Mutating a nanobody against an Enterobacterales NIPSNAP protein

The target is a NIPSNAP protein from Enterobacterales, or possibly one domain of it. The site combines a beta strand near the start of the chain with a neighbouring helix, and the binder is a nanobody of 126 residues. Nothing here was measured: all structures and outcomes are computed predictions.

Target sequence: MKTVEILQYILRKGTGAAFHAIMQDISVPLHQQHGIDVVSFGNSLHDPDCYYLMRAFDNPESMATVLDSFYASADWRNGPREEIIHSIETKQ

Starting nanobody: QVQLQESGGGLVQAGGSLTLSCAVSGLTFSEYSFGWFRQAPGKEREFVAAISSDSIRLYYTDSVKGRFTISRDNAKNTVFLQMNSLKPEDTAVYYCAAQEDRGGYYPILESKVQYWGQGTQVTVSS

The predicted pose of the binder on its target:
């Protein structure tokens, strides 16, 4: 039974298109190289600065292991990490 | 003195809907991820859904994706599970679970859950 993760990013105003380019050209291919199943990704139809990412994993335990490895990887840390984190506006 | 109190369970016909609530007290709500697990008779408890402390990350087991929606209300210290298009296979005791959120990209792991509710019964008749 698979576990599906849905990420609901609120991006800084006006950054949606640039963020999508990073996701499409860099981040998603990197996910795939690490064996991560990216089910869907894209800007919200109603707000281009609201972004959805859906990933699937075999189960919650393997998700934790795979994501720990992915985010610790040099490919992620020296690649898209900084630009992605800078674009995300996580407000409570 | 942490308490997680589930409510909203009951008997419903297949195709129907229910909303489960989990009222939380005795912890700093905004620092926790919350989730729902369920246990059917004679089966192991299984993960259903989870939501991160900042609500950015939502998690679902594949069998409920598109039918169930997890949410949280920080003003009410309450976690919700909206269950639509219910099937007899969804019959179980549903448990609210809390795990301290330390980085935001891990799901709730059953082995690391710090607090459990007492459970609420959901029964879906055919």
């Amino acid at each position: 039974m698979k576990t599906v993760e849905i990420l609901q990013y609120i991006l800084r105003k006006g950054t949606g298109a640039a963020f999508h380019a990073i996701m499409q050209d860099i981040s998603v291919p990197l996910h795939q190289q690490h064996g991560i199943d990216v089910v869907s990704f894209g800007n919200s139809l109603h707000d281009p600065d609201c972004y959805y990412l859906m990933r699937a994993f075999d189960n919650p335990e393997s998700m934790a292991t795979v994501l720990d490895s992915f985010y610790a990887s040099a490919d992620w840390r020296n690649g898209p990490r900084e630009e992605i984190i800078h674009s995300i506006e996580t407000k409570q | 003195q942490v308490q997680l109190q589930e409510s909203g369970g009951g008997l419903v016909q297949a195709g129907g809907s229910l909303t489960l609530s989990c009222a939380v007290s005795g912890l700093t709500f905004s620092e926790y991820s919350f989730g729902w697990f369920r246990q059917a008779p004679g089966k192991e408890r299984e993960f259903v859904a989870a939501i991160s402390s900042d609500s950015i990350r939502l998690y679902y087991t594949d069998s409920v994706k598109g039918r169930f929606t997890i949410s949280r209300d920080n003003a009410k210290n309450t976690v919700f599970l909206q269950m639509n298009s219910l099937k007899p296979e969804d019959t179980a005791v549903y448990y609210c679970a809390a795990q301290e959120d330390r980085g935001g990209y891990y799901p709730i792991l059953e082995s690391k859950v710090q607090y459990w509710g007492q459970g609420t019964q959901v029964t879906v008749s055919s």

Residues are numbered sequentially along each chain, not by an antibody scheme. At the start, CDR2 and the adjoining framework run alongside the target strand, with nanobody I56, L58, Y60 and D62 forming backbone hydrogen bonds to target Q8, I6, V4 and K2, respectively. CDR3 lies against the target helix from P60 to Y71. Each step mutates the working design, meaning the best nanobody so far, and is judged against it.

Step 1 makes Y106R and I108A in CDR3. Y106 rests on target A64 and D68 and hydrogen bonds to the latter, while I108 only grazes target P60. Predicted affinity is far lower, and both mutations are dropped. The variant has no reliable placement on the target, so neither mutation can be singled out.

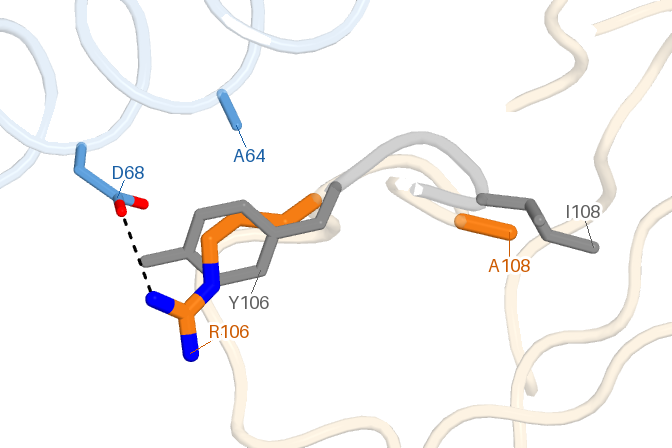
Y106R and I108A near target A64 and D68, with old side chains in gray, new ones in orange and target residues in blue. Each close-up shows one of several predicted models, with close polar atoms joined by dashes; only those that persist from model to model count as bonds in the text.

Step 2 again replaces the tyrosine facing target A64 and D68, pairing Y106R with Q114A at a CDR3 position that has no consistent contact. This variant outperforms the start in silico and becomes the working design. R106 still lies against target A64 and forms a salt bridge with D68, while A114 makes no lasting contact. Pairing opposite charges is the likely benefit, although Q114A may contribute.

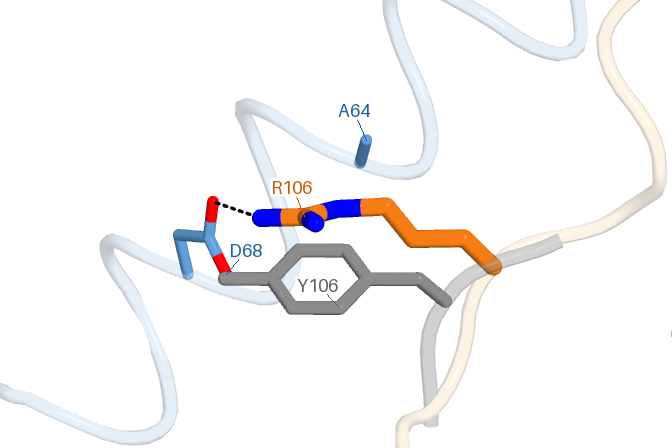
Y106R beside target A64 and D68.

Step 3 tries I108A alone, where the isoleucine now has no persistent contact with the target. The mutation is expected to reduce affinity sharply and is discarded. No dependable complex emerges, which suggests that I108A could also account for step 1. Direct contacts do not explain the loss; an effect on the shape of CDR3 is possible.

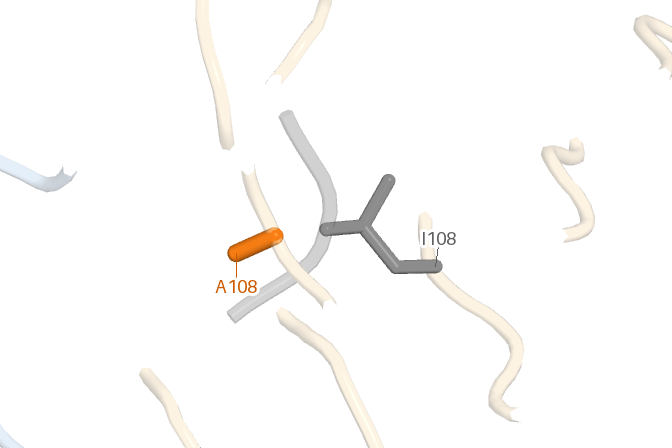
I108A, with no target residue close enough to draw.

Step 4 makes R102K, replacing a CDR3 arginine that does not engage the target. Predicted affinity is about the same, so the working design stands. The lysine keeps the positive charge and likewise finds no partner, which may be why the exchange matters little.

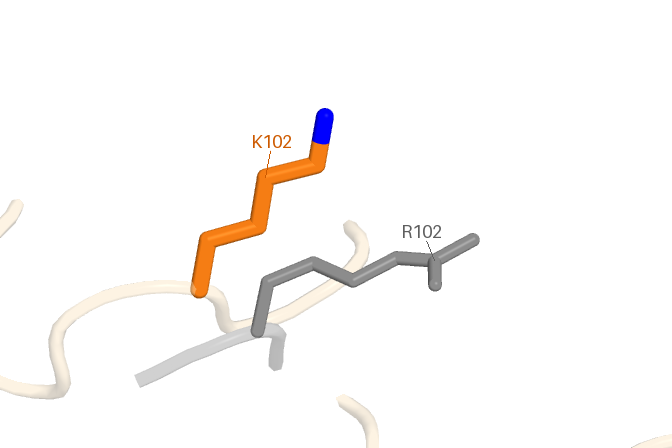
R102K, with no target residue nearby.

Step 5 combines R102K with E31K in CDR1, where the glutamate also lacks a stable target contact. The pair performs about as well as the working design in silico and is not kept. Neither lysine engages the target, although framework E46 now meets target M1. Reversing a charge at this position appears to be tolerated.

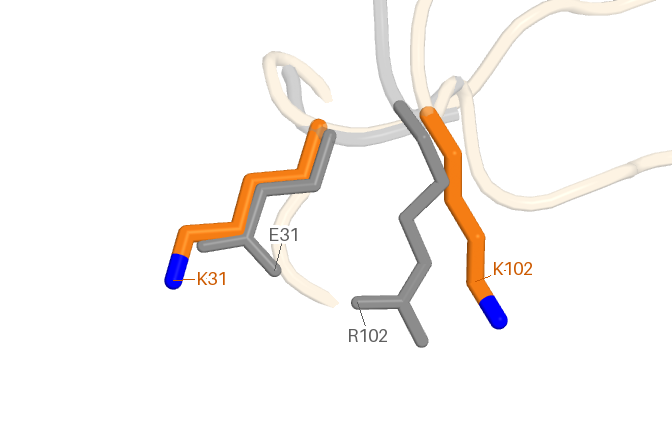
E31K and R102K, with no target residue in range.

Step 6 makes I56T and L58W in CDR2. I56 shares a backbone hydrogen bond with target Q8 and touches target T90; L58 bonds to the backbone of target I6 and leans on target Q8. Predicted affinity is higher, and both mutations join the working design. The backbone bonds survive, W58 covers both target I6 and Q8, and framework S63 gains contact with target M1. The broad tryptophan ring plausibly fits the strand better, though this step cannot separate its effect from the threonine's.

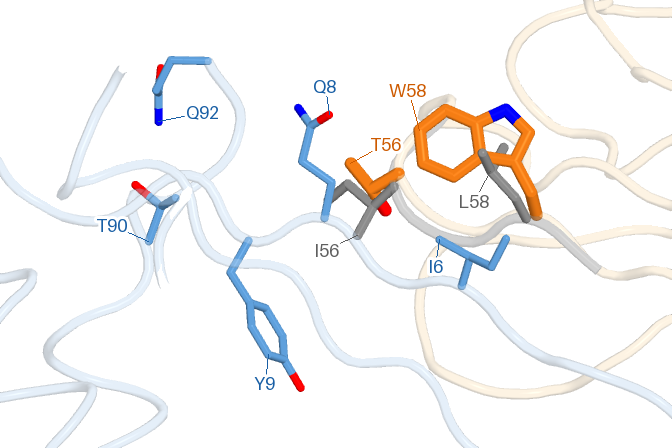
L58W and I56T among target I6, Q8, Y9, T90 and Q92.

Step 7 pairs W58L with S111E. W58 lies over target I6 and Q8, whereas S111 in CDR3 has no regular partner. The variant underperforms by a wide margin in silico and is set aside. L58 keeps only its backbone bond, E111 sits near target E61, and nanobody R57 loses its salt bridge to target E5. Lost packing and repulsion between the glutamates may both contribute.

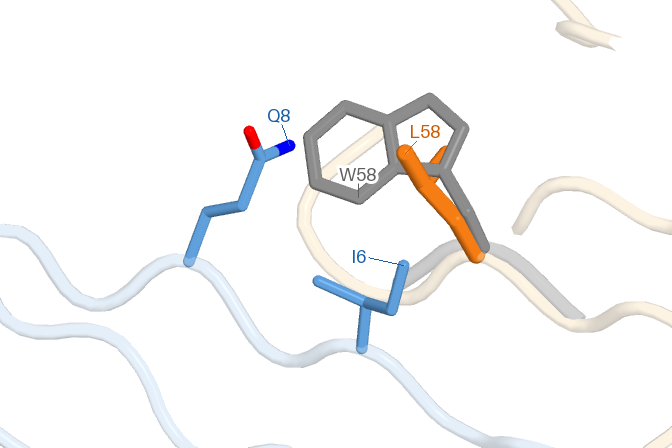
W58L beside target I6 and Q8.

Step 8 introduces S33A and T56I. S33 in CDR1 makes no sustained contact, and T56 bonds to the backbone of target Q8. Together they are expected to reduce affinity greatly, so neither is retained. The nanobody cannot be placed with confidence, leaving no contacts to explain the result.

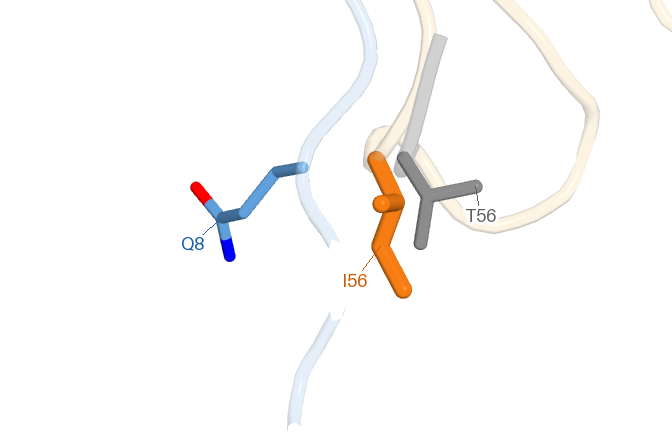
T56I near target Q8, with the variant laid onto the earlier design's pose.

Step 9 isolates T56I, at the same backbone pairing with target Q8. Predicted affinity is lower, and threonine stays. I56 keeps the hydrogen bond, so the contacts offer no clear cause, though a smaller, polar side chain may suit this end of the strand. The loss is milder than in step 8, suggesting that S33A carries its own cost there.

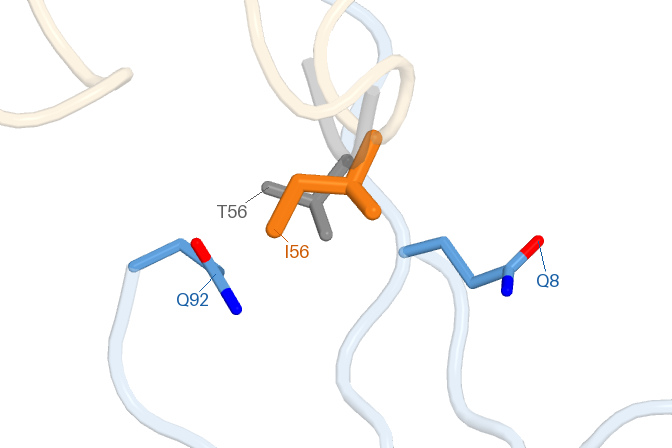
T56I beside target Q8 and Q92.

Step 10 makes R57F and Y105L. R57 forms a salt bridge with target E5, rests on target L7 and sits near the like charge of target R55. Y105 contacts target L67, D68 and Y71, with a hydrogen bond to D68. The pair heavily underperforms in silico and is rejected. No trustworthy arrangement is found, perhaps because both replacements remove polar groups that face acidic residues.

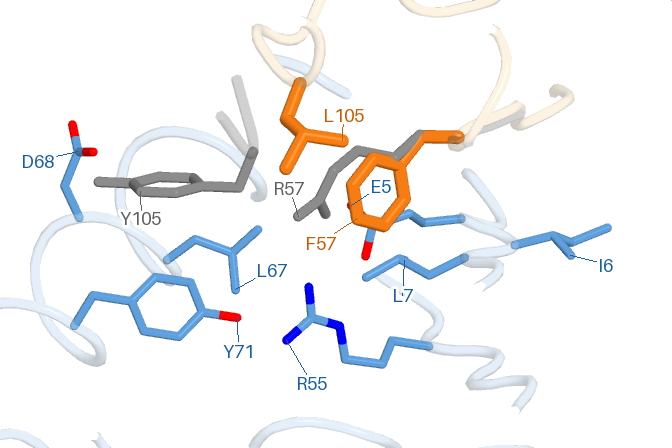
R57F and Y105L overlaid on the earlier pose, near target E5, L7, L67, D68 and Y71.

Step 11 tests D54Y and L109K. D54 in CDR2 brushes target K91, and L109 in CDR3 sits against target P60 and E61. Predicted affinity is much lower, and the working design is unchanged. The binding geometry becomes uncertain. Although a lysine might seem to suit target E61, losing the leucine's nonpolar packing could be costly, as could the bulky tyrosine.

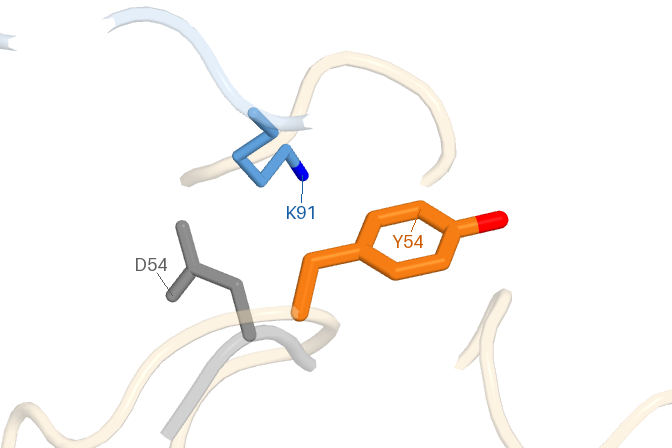
D54Y near target K91, superimposed on the earlier pose.

Step 12 changes neighbours in CDR2 with T56K and R57W. T56 pairs with the backbone of target Q8, while R57 reaches target E5 and L7. These mutations are expected to reduce affinity substantially and are not carried forward. Without a credible complex the cause is open, but a long lysine beside a wide tryptophan may disturb the strand pairing.

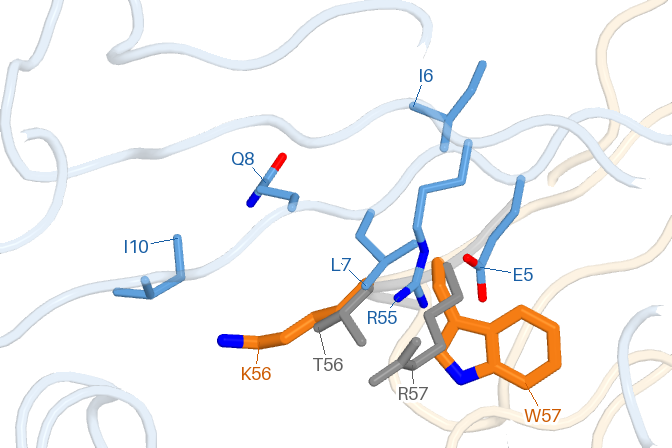
T56K and R57W on the earlier pose, near target E5, L7, Q8 and R55.

Step 13 makes Y59P in CDR2. The tyrosine hydrogen bonds to target E5 and nestles against both E5 and M63, spanning strand and helix. In silico the variant underperforms severely, so Y59 remains. No convincing bound structure results. Proline removes the ring and hydroxyl and fits poorly in beta strands, so it probably harms both side chain contacts and backbone geometry.

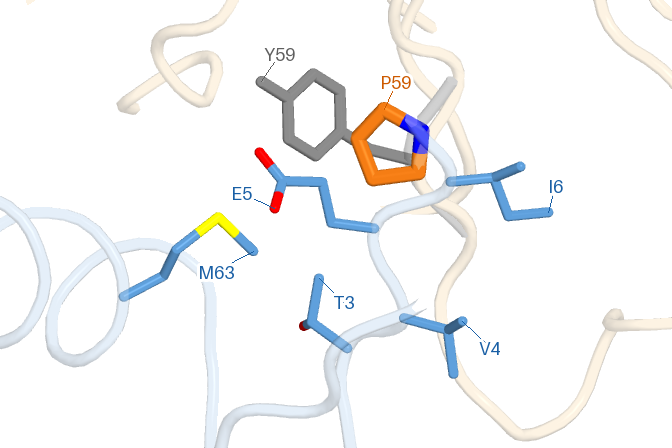
Y59P laid onto the earlier pose, beside target T3 to I6 and M63.

Step 14 applies R57E and R106L to the arginines that form salt bridges with target E5 and D68, respectively. Predicted affinity falls steeply, and both arginines are kept. The variant has no well-defined position on the target. A likely reason is that one acidic target residue would now face a like charge and the other a nonpolar group.

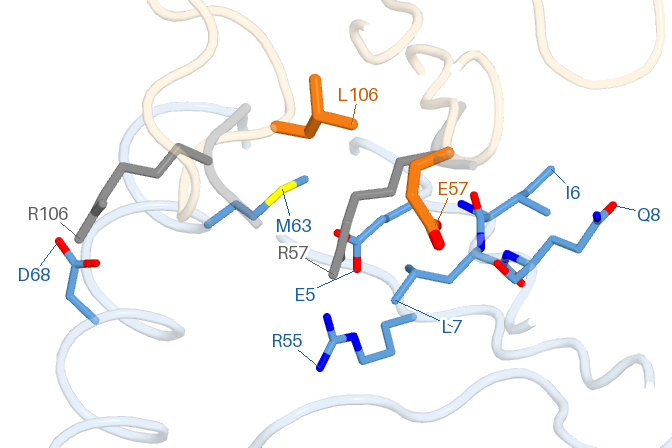
R57E and R106L overlaid on the earlier pose, with target E5, R55, M63 and D68.

Step 15 combines Y59R with P107A. Y59 contacts target E5 and M63, and P107 in CDR3 fits against target P60, M63 and A64. The combination strongly underperforms in silico and is abandoned. Its placement is unresolved. Arginine could in principle pair with target E5, but losing the aromatic ring, the rigid proline or both may loosen the packing around target M63.

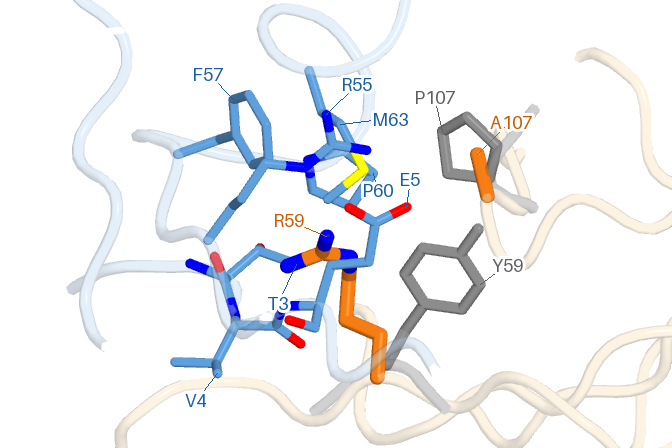
Y59R and P107A on the earlier pose, near target E5, P60 and M63.

Step 16 makes W58N and Y105Q. W58 covers target I6 and Q8, while Y105 meets target L67, D68 and Y71. The pair is expected to reduce affinity by a large amount and is dropped. No reliable complex is predicted. The smaller polar amides probably cannot replace the packing surface of the aromatic rings, though their separate effects are unknown.

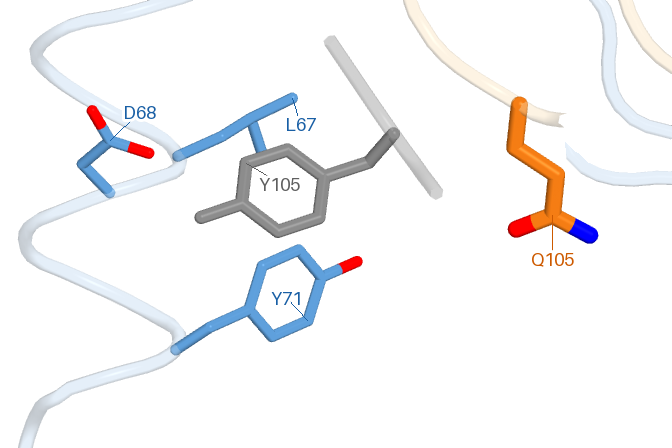
Y105Q superimposed on the earlier pose, beside target L67, D68 and Y71.

Step 17 tries I108G, at a CDR3 residue that only skims target P60. This mutation is expected to enhance affinity and enters the working design. G108 also hardly meets target P60, but nanobody R106 gains packing against target L67. Meanwhile nanobody R57 loses both its salt bridge to target E5 and its closeness to target R55, and framework S63 leaves target M1. Since alanine here is predicted to be harmful, small size alone is an unlikely explanation. Glycine may permit a backbone shape that alanine and isoleucine resist.

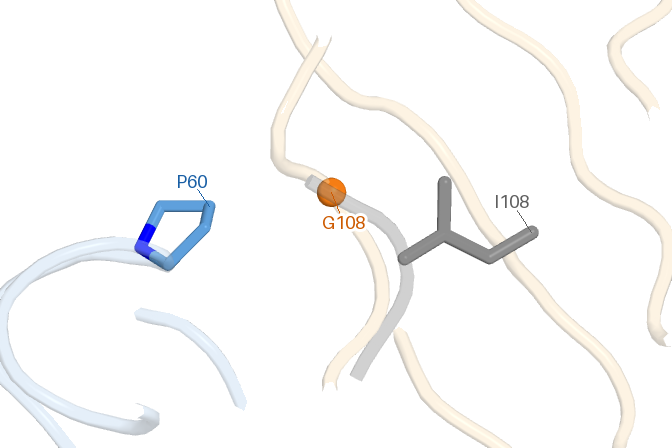
I108G beside target P60.

Step 18 introduces R106V and P107G. R106 lies along target A64 and L67 and pairs with target D68, while P107 touches target M63. Predicted affinity is far lower, so neither mutation is adopted. The bound arrangement is uncertain. Valine cannot form the salt bridge, and another glycine next to G108 may leave the loop too flexible.

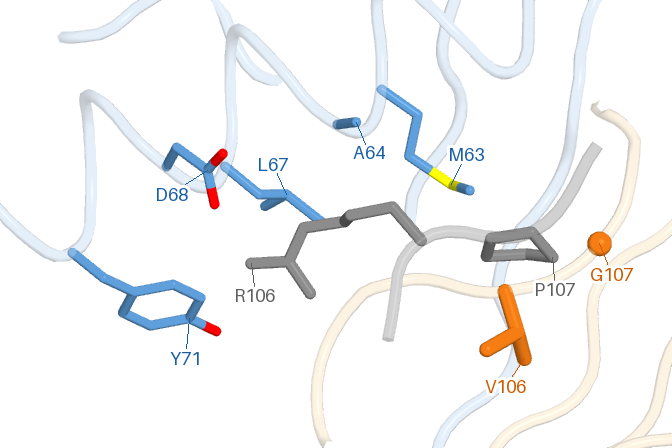
R106V and P107G near target M63, A64, L67, D68 and Y71.

Step 19 restores starting residues with W58L and R106Y. W58 rests on target I6 and Q8, and R106 engages target A64, L67 and D68. The variant greatly underperforms in silico and is discarded. L58 holds its backbone bond without the packing, while Y106 touches target A64 and L67 without the salt bridge to D68. Either loss, or both, could explain the drop.

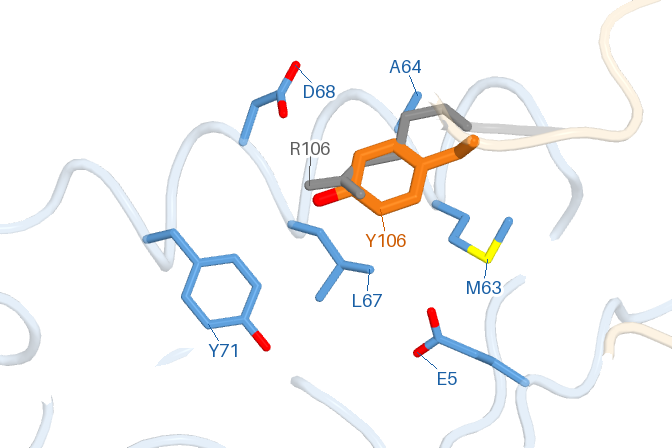
R106Y near target M63, A64, L67, D68 and Y71.

The best design overall is the one from step 17, carrying I56T, L58W, Y106R, I108G and Q114A. Its predicted affinity is far higher than that of the start, and its interface is modelled with confidence.

Final nanobody: QVQLQESGGGLVQAGGSLTLSCAVSGLTFSEYSFGWFRQAPGKEREFVAAISSDSTRWYYTDSVKGRFTISRDNAKNTVFLQMNSLKPEDTAVYYCAAQEDRGGYRPGLESKVAYWGQGTQVTVSS

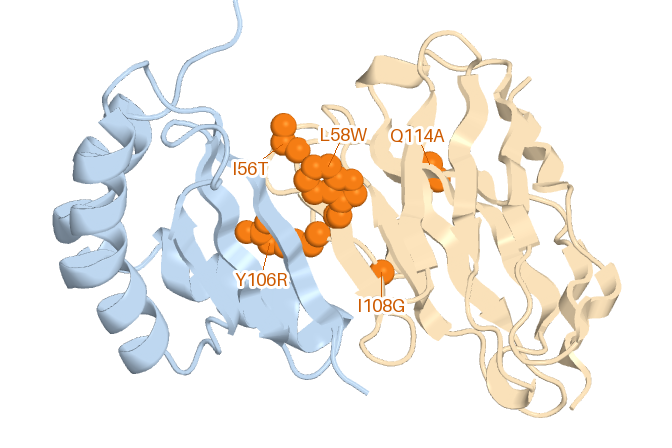
The whole final complex, with the target in pale blue, the nanobody in pale orange and side chains that differ from the start as orange spheres.

The predictions favor a binder that pairs its backbone with the target strand through positions 56, 58, 60 and 62. Along that stretch they prefer threonine to isoleucine at 56, and they support a broad aromatic at 58 over target I6 and Q8 and a tyrosine at 59 reaching target E5 and M63. Arginine remains the supported choice at 57, against target L7, although it is only replaced alongside other mutations and its salt bridge appears dispensable.

Against the helix, the predictions favor a long, positive side chain at binder position 106 for target D68, proline at 107 on target M63, and nonpolar packing from binder F47 and L109 around target P60. Glycine is preferred at 108, apparently for loop shape. The clearest things to avoid in the binder are proline at 59 and alanine at 108. With less certainty, because the mutations come in pairs, the predictions also argue against replacing the interface's aromatic rings with smaller groups and against placing acidic side chains near target E5 or E61.